A nanobody against an archaeal FeS cluster biogenesis protein

The nanobody covers a largely nonpolar surface that runs across several β-strands to a neighbouring helix and loops of its target, an archaeal FeS cluster biogenesis domain-containing protein. All structures and effects described here are predictions from a structural model, and none has been verified by experiment.

Target sequence: MITVTSKAVETINAIVKEAKKTDPIRVFFAGYSCSGPSYMMAFDKKKDEDIETKVDGFTLIYEKGLEEELKEAIVDSVDTPEGPGVIVRVKPTGTTACSTCAGCH

Starting nanobody: QVQLVESGGGLVQPGGSLRLSCAASRSLSSFNFVGWYRQAPGKERESVASHNPYFGTYYADSVKGRFTISRDNAKNTVYLQMNSLKPEDTAVYYCTTANYALLDRSWGQGTQVTVSS

Co-folded model of the target and the binder:
Amino acid sequence: MITVTSKAVETINAIVKEAKKTDPIRVFFAGYSCSGPSYMMAFDKKKDEDIETKVDGFTLIYEKGLEEELKEAIVDSVDTPEGPGVIVRVKPTGTTACSTCAGCH
Amino acid sequence: QVQLVESGGGLVQPGGSLRLSCAASRSLSSFNFVGWYRQAPGKERESVASHNPYFGTYYADSVKGRFTISRDNAKNTVYLQMNSLKPEDTAVYYCTTANYALLDRSWGQGTQVTVSS
């Protein structure tokens, strides 16, 4: 089951309040990094086959096909130029991503 | 909400090149993620190339060495340089952006790329 850190819960709730949105937040595949697949999050509408996870103040959604990849994932807070944001950390898969990652070493 | 407009698609012979552009309605410096996806008829949409400051640059195995993603922040434009094009690259190409601090994702309407002899 995907884990959301306490800091990320606070960050996401602040974003939700500022945006004044009630939509769920989708976790989606965003490419590969040096350490494996990368995921991001965005407000989106729920689809029939989405998996839902309720968190304090918001709902996460993602495709059923991502359930295995995200079961050990951690949503964490990061600092960005626009203020605190969130990222999704997953376990490294150990292949392919480094061959395309410009900053990996 | 940001608007994304793709251009530069068209018909090209195998081995040819195209440069796709994606013009954004506001500053690209406010996006943590830019990417190109494509969808061929009867197939699922697939990620082609992407970049963000936390994960770096990604290329699908089917295009690496041939395609290059880049951006020009002064022009608010993301590019996909496509070289050594193959019939298998035929698809509608979509630009997308996202922002970690806004939880915001935008898609363009797409531009058709057709590679045929």
């Amino acid at each position: 089951m995907i884990t959301v850190t306490s800091k990320a819960v606070e960050t996401i709730n602040a974003i939700v309040k500022e945006a004044k949105k009630t939509d769920p937040i989708r976790v989606f595949f965003a490419g590969y990094s040096c350490s494996g697949p990368s995921y991001m999050m965005a407000f989106d509408k729920k689809k029939d086959e989405d998996i839902e996870t309720k968190v304090d103040g918001f709902t996460l959604i993602y495709e059923k096909g991502l359930e295995e990849e995200l079961k050990e994932a951690i949503v964490d807070s990061v600092d960005t130029p626009e203020g605190p944001g969130v990222i999704v950390r997953v376990k490294p898969t150990g292949t392919t991503a480094c061959s395309t990652c410009a900053g990996c070493h | 909400q940001v608007q994304l407009v793709e251009s530069g698609g068209g018909l090209v012979q195998p081995g040819g090149s195209l440069r796709l552009s994606c013009a954004a309605s506001r500053s690209l410096s406010s996006f943590n993620f830019v990417g190109w996806y494509r969808q061929a008829p009867g197939k699922e949409r697939e990620s082609v190339a992407s970049h963000n400051p936390y994960f770096g640059t990604y290329y699908a195995d089917s295009v690496k060495g041939r395609f290059t993603i880049s951006r020009d922040n002064a022009k608010n434009t993301v590019y996909l340089q496509m070289n050594s094009l193959k019939p298998e690259d035929t698809a509608v190409y979509y630009c997308t952006t996202a922002n970690y601090a806004l939880l915001d994702r935008s898609w363009g309407q797409g531009t058709q790329v057709t590679v045929s002899s």

Residues are numbered sequentially along each chain, without an antibody numbering scheme. At the start, the nanobody's Phe33 in CDR1 rests on target Ala30 and Met40, while Phe55 and Tyr58 in CDR2 cover the target's Gly31 to Ser33 and Ser38. In CDR3, Tyr100 touches target Met40, Thr80 and Ile87, Leu103 sits among target Ile15, Ile25, Met41 and Phe43, and Arg105 lies against target Phe28. Each mutant is made from, and compared with, the best design so far, called the template.

(1) F33Y/L102T is predicted to boost binding. Tyr33 keeps the contacts of phenylalanine with target Ala30 and Met40, and Thr102 in CDR3, like the leucine before it, only grazes the target. The clearest gain lies nearby, in a salt bridge between nanobody Asp104 and target Lys21, so the benefit may be indirect. This mutant becomes the template.

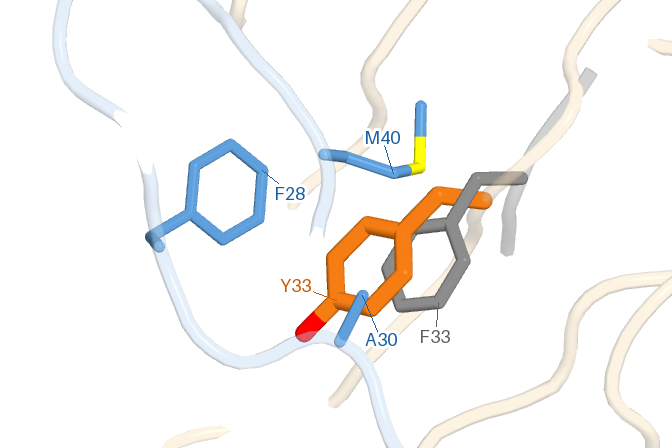
F33Y beside target Phe28, Ala30 and Met40, with the old side chain in gray, the new one in orange and target residues in blue. Each close-up shows one of several predicted models, with close polar atoms joined by dashes; only those that persist from model to model count as bonds in the text.

(2) F55S/Y100I/L103T is less likely to bind, by the model. Ser55 no longer reaches target Ser38, Ile100 trades target Met40 and Ile87 for Thr80, and Thr103 loses target Ile25 and Met41. The backbone hydrogen bonds at positions 100 and 103 survive, which suggests that the cost comes from smaller side chains covering less of the target.

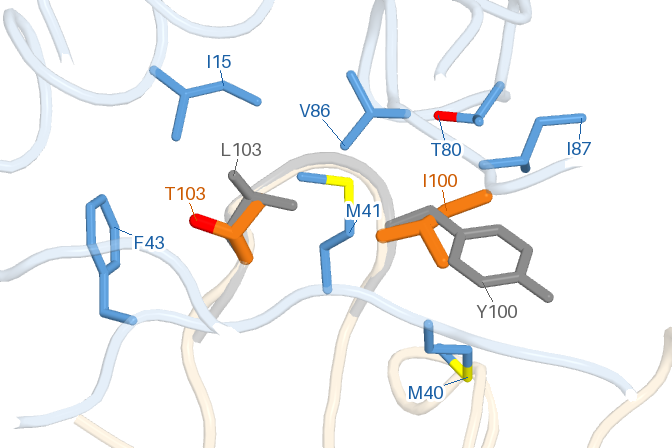
L103T and Y100I with target Ile15, Met40, Met41, Phe43, Thr80, Val86 and Ile87.

(3) With F55M/Y58W/A101H, predicted binding is essentially unchanged. Met55 and Trp58 touch the same target residues as their predecessors. Where alanine made only glancing contact, His101 hydrogen-bonds to target Thr80, Glu82 and the backbone of Pro84, but nanobody Asn99 loses its bond to Glu82. The new polar contacts may do little more than replace bonds to water, and the template is retained.

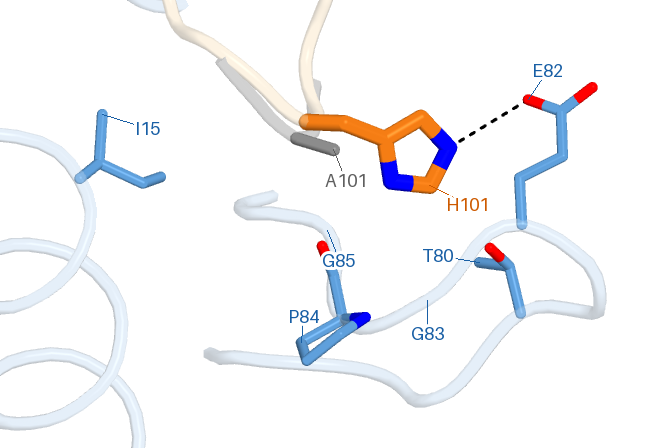
A101H beside target Ile15, Thr80 and Glu82 to Gly85.

(4) The model expects F55M/A101G/R105I to diminish binding. Met55 here keeps target Ser38 but not Ser33, Gly101 has little contact, and Ile105 still lies against target Phe28 and Ala42. The bond from nanobody Asn99 to target Glu82 is lost, as it was without net cost in mutant 3. A more flexible CDR3 or the missing arginine charge could be responsible, but the contacts do not settle it.

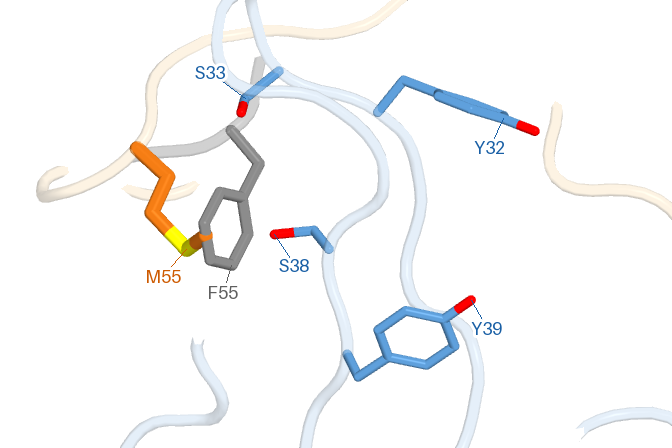
F55M near target Tyr32, Ser33, Ser38 and Tyr39.

(5) Y33S/A101L/D104L is about as likely to bind as the template, by the model, and is not carried forward. Ser33 keeps target Met40 but loses Ala30, and nanobody Asn99 again releases target Glu82. Leu101 and nanobody Phe31 now lean on that glutamate, while Leu104 replaces the salt bridge with nonpolar contact to target Lys21 and Phe43. Gains and losses plausibly cancel.

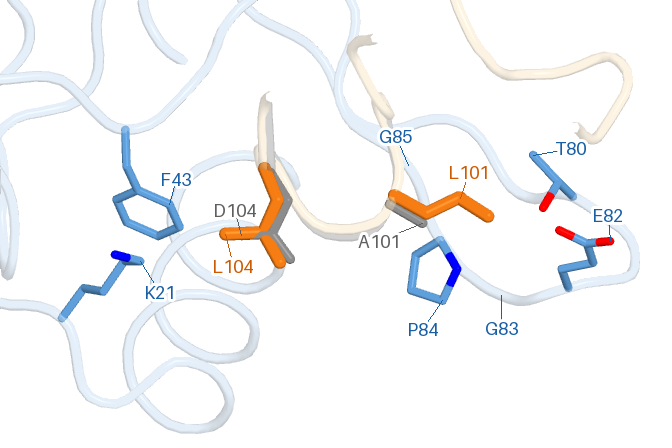
A101L and D104L with target Lys21, Phe43, Thr80 and Glu82.

(6) Y54F/T102L/R105E is predicted to diminish binding. Phe54 in CDR2 gains target Val78 and Ile87, and Leu102 remains peripheral, but Glu105 keeps only Phe28 of arginine's two target partners. Nanobody Tyr58 loses target Gly31, and the salt bridge from Asp104 to target Lys21 breaks. These scattered losses, perhaps with the charge reversal, appear to outweigh the new nonpolar contact.

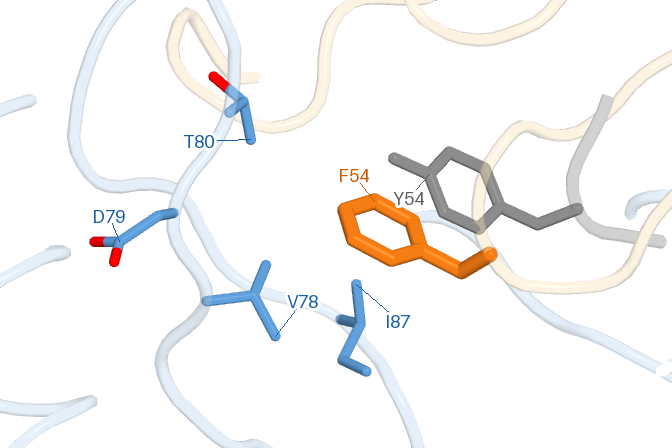
Y54F beside target Val78, Asp79, Thr80 and Ile87.

(7) For Y58I/R105E, the model gives a lower likelihood of binding. Ile58 still touches target Gly31 and Tyr32 but exchanges Phe29 for Ser33, and a branched side chain may cover this stretch less well than a flat ring. Glu105 retains target Phe28 and Ala42. Every replacement of Arg105 so far has accompanied a predicted decline, though never as the only mutation.

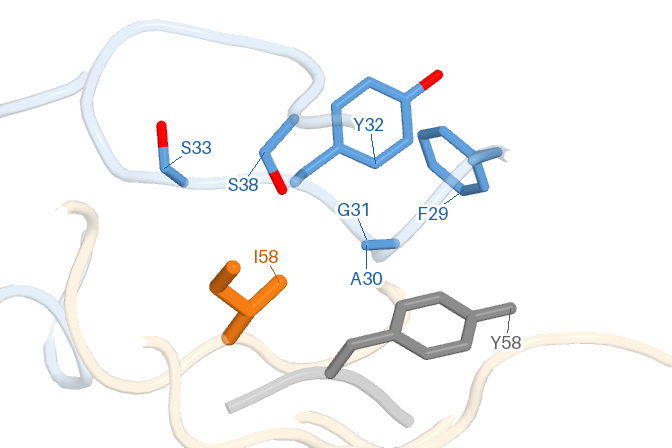
Y58I along target Phe29 to Ser33 and Ser38.

(8) G56L/Y100R/L103F is more likely to bind, by the model, and the pose shifts. Phe103 keeps the partners of leucine and its backbone bond to target Phe43, and adds target Ile12, Ala42 and Val86, apparently filling a hydrophobic pocket more completely. Arg100 gives up target Met40, Ile87 and the backbone bond to Val86, but touches Thr80 and forms a salt bridge with Glu82, which nanobody Asn99 releases. Leu56 in CDR2 gains a backbone hydrogen bond to target Tyr32. The credit cannot be divided, and all three mutations enter the template.

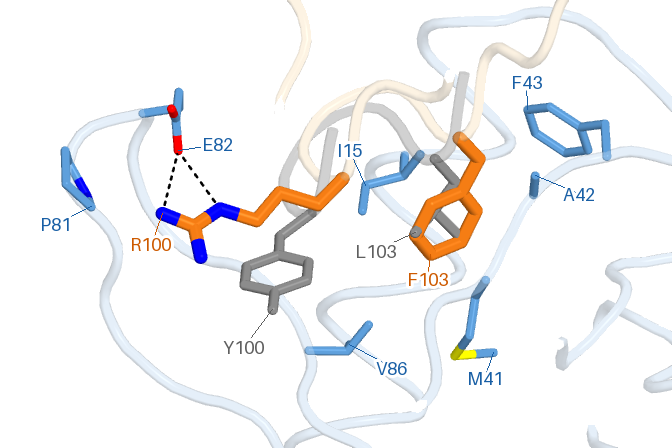
L103F and Y100R with target Ile15, Met41, Ala42, Phe43, Glu82 and Val86.

(9) A predicted boost in binding follows N32D/F55R/N99I. Asp32 in CDR1 and Ile99 only brush target Met40, and Arg55 has no stable contact where phenylalanine touched target Ala30, Ser33 and Ser38. The benefit may instead come from a resettling of CDR2: nanobody Asn52 now hydrogen-bonds to the backbone of target Ala30 and Tyr32, taking over from Ser50 and Leu56, and nanobody Pro53 meets target Met40. This mutant is adopted as the template.

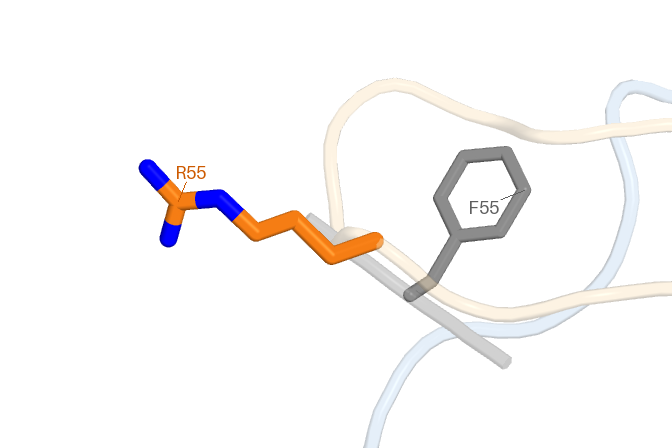
F55R, with the old nanobody laid onto the new pose and no target residue close enough to be drawn.

(10) D32Y/Y33W/A98I is far less likely to bind, by the model, which finds no reliable placement for the nanobody. In the template, Tyr33 lies against target Phe28, Ala30 and Met40, with Asp32 and CDR3's Ala98 at the margin of that patch. Enlarging all three may overcrowd it, although there are no dependable contacts to confirm this.

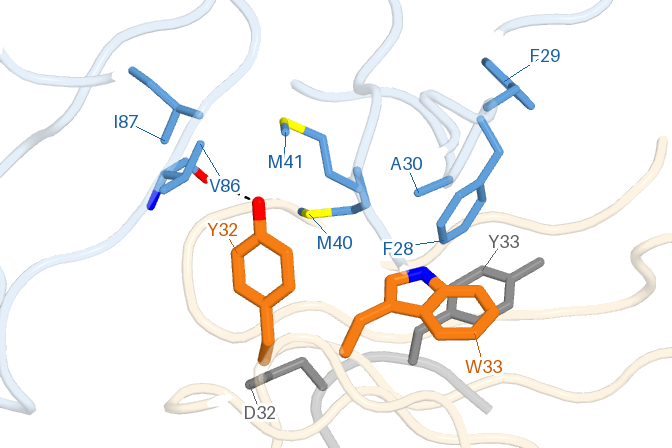
Y33W and D32Y near target Phe28, Phe29, Ala30 and Met40.

(11) Binding is predicted to diminish with Y33F/Y54G/F103L. Phe33 preserves the contacts of tyrosine, but Gly54 largely vacates target Ser33 and Ser38, and Leu103 loses target Ile12, Ala42 and Val86. Both bonds from nanobody Asn52 also disappear. New contacts, including a salt bridge from nanobody Arg26 to target Glu82, seem insufficient to offset a looser CDR2 and an underfilled pocket.

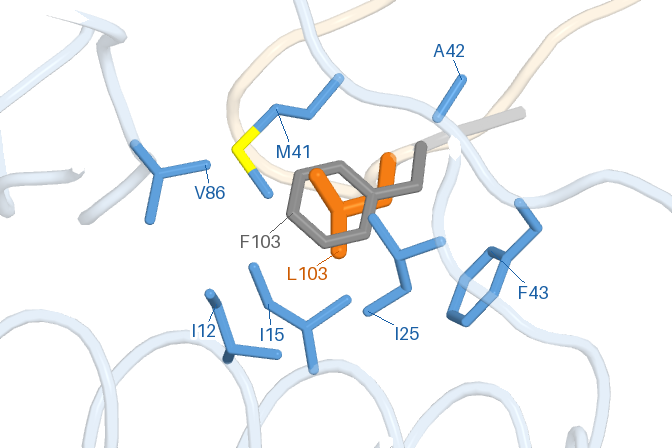
F103L among target Ile12, Ile15, Ile25, Met41, Ala42, Phe43 and Val86.

(12) N52L/Y54G lowers the modelled likelihood of binding. Leu52 touches target Ala30 but lacks the amide that bonded to the backbone of Ala30 and Tyr32, and Gly54 leaves target Ser33 and Ser38. Nanobody Ser50 recovers its bond to Ala30, while Pro53 loses target Met40. Since position 103 is unchanged, the result suggests that CDR2 matters in its own right.

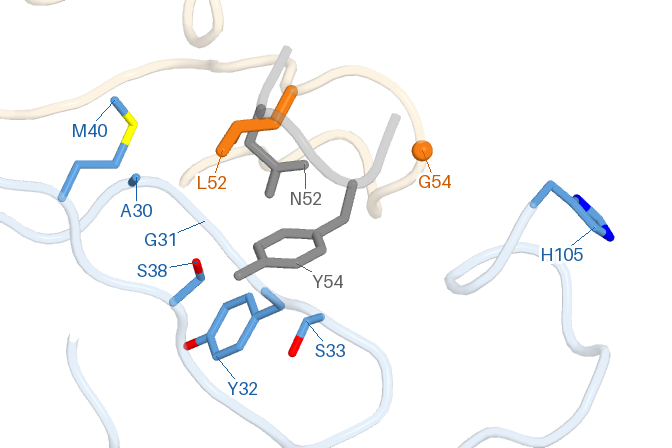
N52L and Y54G near target Ala30 to Ser33, Ser38 and Met40.

(13) D32P/F103L is predicted to diminish binding sharply. Leu103 again falls short of target Ile12, Ala42 and Val86, and nanobody Asn52 loses its bond to target Ala30, although the salt bridge from Asp104 to target Lys21 returns. Pro32, like aspartate, scarcely meets target Met40. The contacts do not explain why the decline exceeds that of mutant 11; proline may strain CDR1.

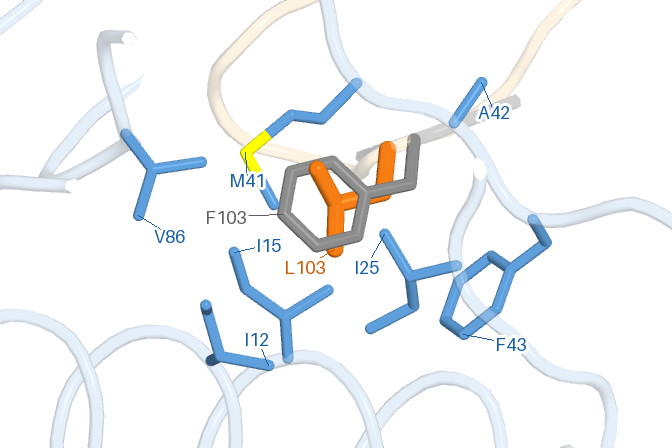
F103L in the pocket lined by target Ile12, Ile15, Ile25, Met41, Phe43 and Val86.

(14) By the model, N52L/Y58R/F103Y is much less likely to bind. Leu52 forfeits both hydrogen bonds to the target backbone, and Arg58 keeps target Phe29 but loses Gly31 and Tyr32. Tyr103 retains most of the pocket, except target Val86, while bringing a hydroxyl into nonpolar surroundings. Disturbing CDR2 and CDR3 together may account for the size of the effect.

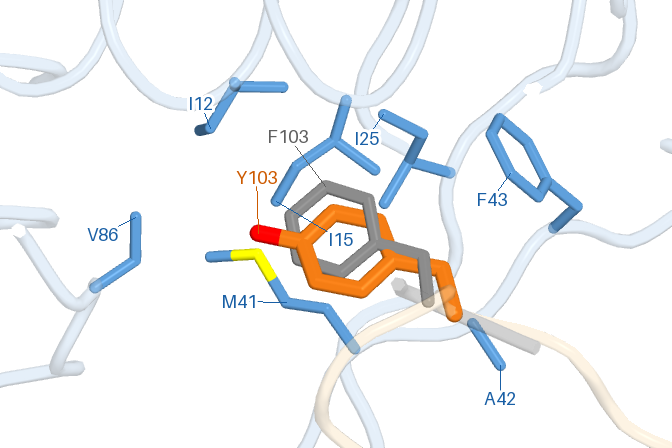
F103Y with target Ile12, Ile15, Ile25, Met41, Ala42, Phe43 and Val86.

(15) Y33R/I99T/R105Q greatly diminishes predicted binding, and the pose shifts. Arg33 keeps target Ala30 but loses Phe28 and Met40, whereas Thr99 and Gln105 have the same partners as before. Nanobody Asn52 loses target Ala30 and Pro53 loses target Met40, though Asp32 and Ala98 move onto that methionine. A charge on this nonpolar patch is a plausible cause, but loss of Arg105 may contribute.

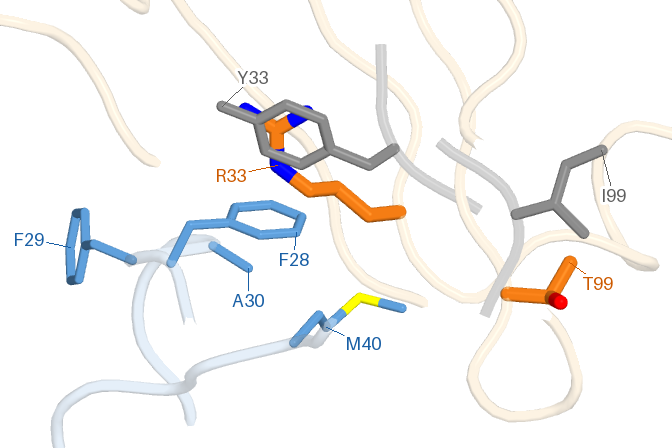
Y33R and I99T beside target Phe28, Phe29, Ala30 and Met40.

(16) Y54N/F103Y makes binding less likely in the model. Asn54 holds neither target Ser33 nor Ser38, and Tyr103 again misses target Val86. Nanobody Arg100 gains target Met40 and Asp104 pairs with target Lys21, without rescuing the mutant. The decline is milder than in mutant 14, consistent with an added cost there from changing Asn52 and Tyr58.

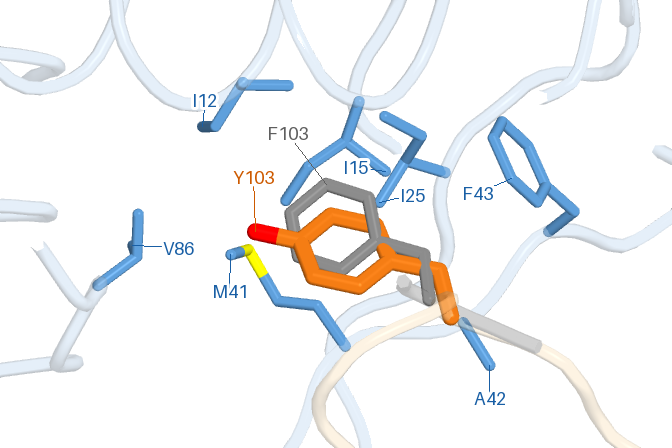
F103Y surrounded by target Ile12, Ile15, Ile25, Met41, Phe43 and Val86.

(17) For Y33I/L56F/F103W, the model predicts a steep fall in binding and cannot place the nanobody with any certainty. Ile33 removes the ring from target Phe28, Ala30 and Met40, Phe56 adds bulk where leucine touched target Ser33, and Trp103 may be too large for the pocket. Without a trustworthy structure, these explanations remain conjecture.

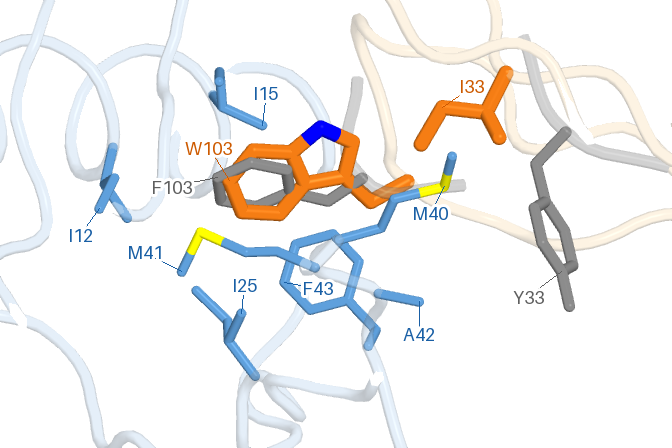
F103W and Y33I with target Ile12, Ile15, Ile25 and Met40 to Phe43.

The best design overall is mutant 9, which carries N32D/F33Y/F55R/G56L/N99I/Y100R/L102T/L103F. By the model, it is far more likely to bind than the starting nanobody, and its interface is predicted with confidence.

Final nanobody: QVQLVESGGGLVQPGGSLRLSCAASRSLSSFDYVGWYRQAPGKERESVASHNPYRLTYYADSVKGRFTISRDNAKNTVYLQMNSLKPEDTAVYYCTTAIRATFDRSWGQGTQVTVSS

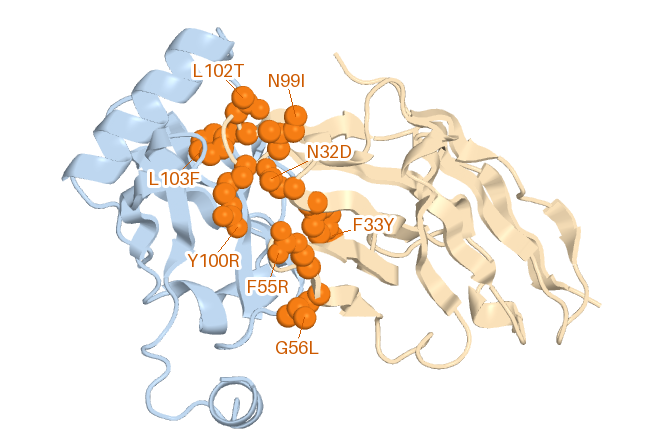
The final complex, with the target in pale blue, the nanobody in pale orange and side chains that differ from the start as orange spheres.

Because every mutant combines mutations, the preferences of individual positions are inferred. The predictions favor phenylalanine at nanobody position 103, filling the pocket formed by target Ile12, Ile15, Ile25, Met41, Ala42, Phe43 and Val86, with a backbone bond to Phe43. Every mutant that replaces it with leucine, tyrosine or tryptophan fares worse. At position 33 they favor tyrosine over target Phe28, Ala30 and Met40, although serine is tolerated in an earlier template. Beside it, Arg105 covers target Phe28 and Ala42.

In CDR2, the predictions favor Asn52 for hydrogen bonds to the backbone of target Ala30 and Tyr32, Pro53 against target Met40, Tyr54 and Leu56 around target Ser33, and an aromatic ring at position 58 across target Phe29 to Tyr32. They argue against shrinking position 54, placing arginine at 33 or 58, proline at 32, or enlarging 32, 33 and 98 together. Nanobody Glu44, in the framework, remains near the like-charged target Glu49 and Glu63, a possible liability that no mutation tests. Extra contacts at the rim, to target Lys21 or Glu82, do not make up in these predictions for losses in the pocket and along CDR2.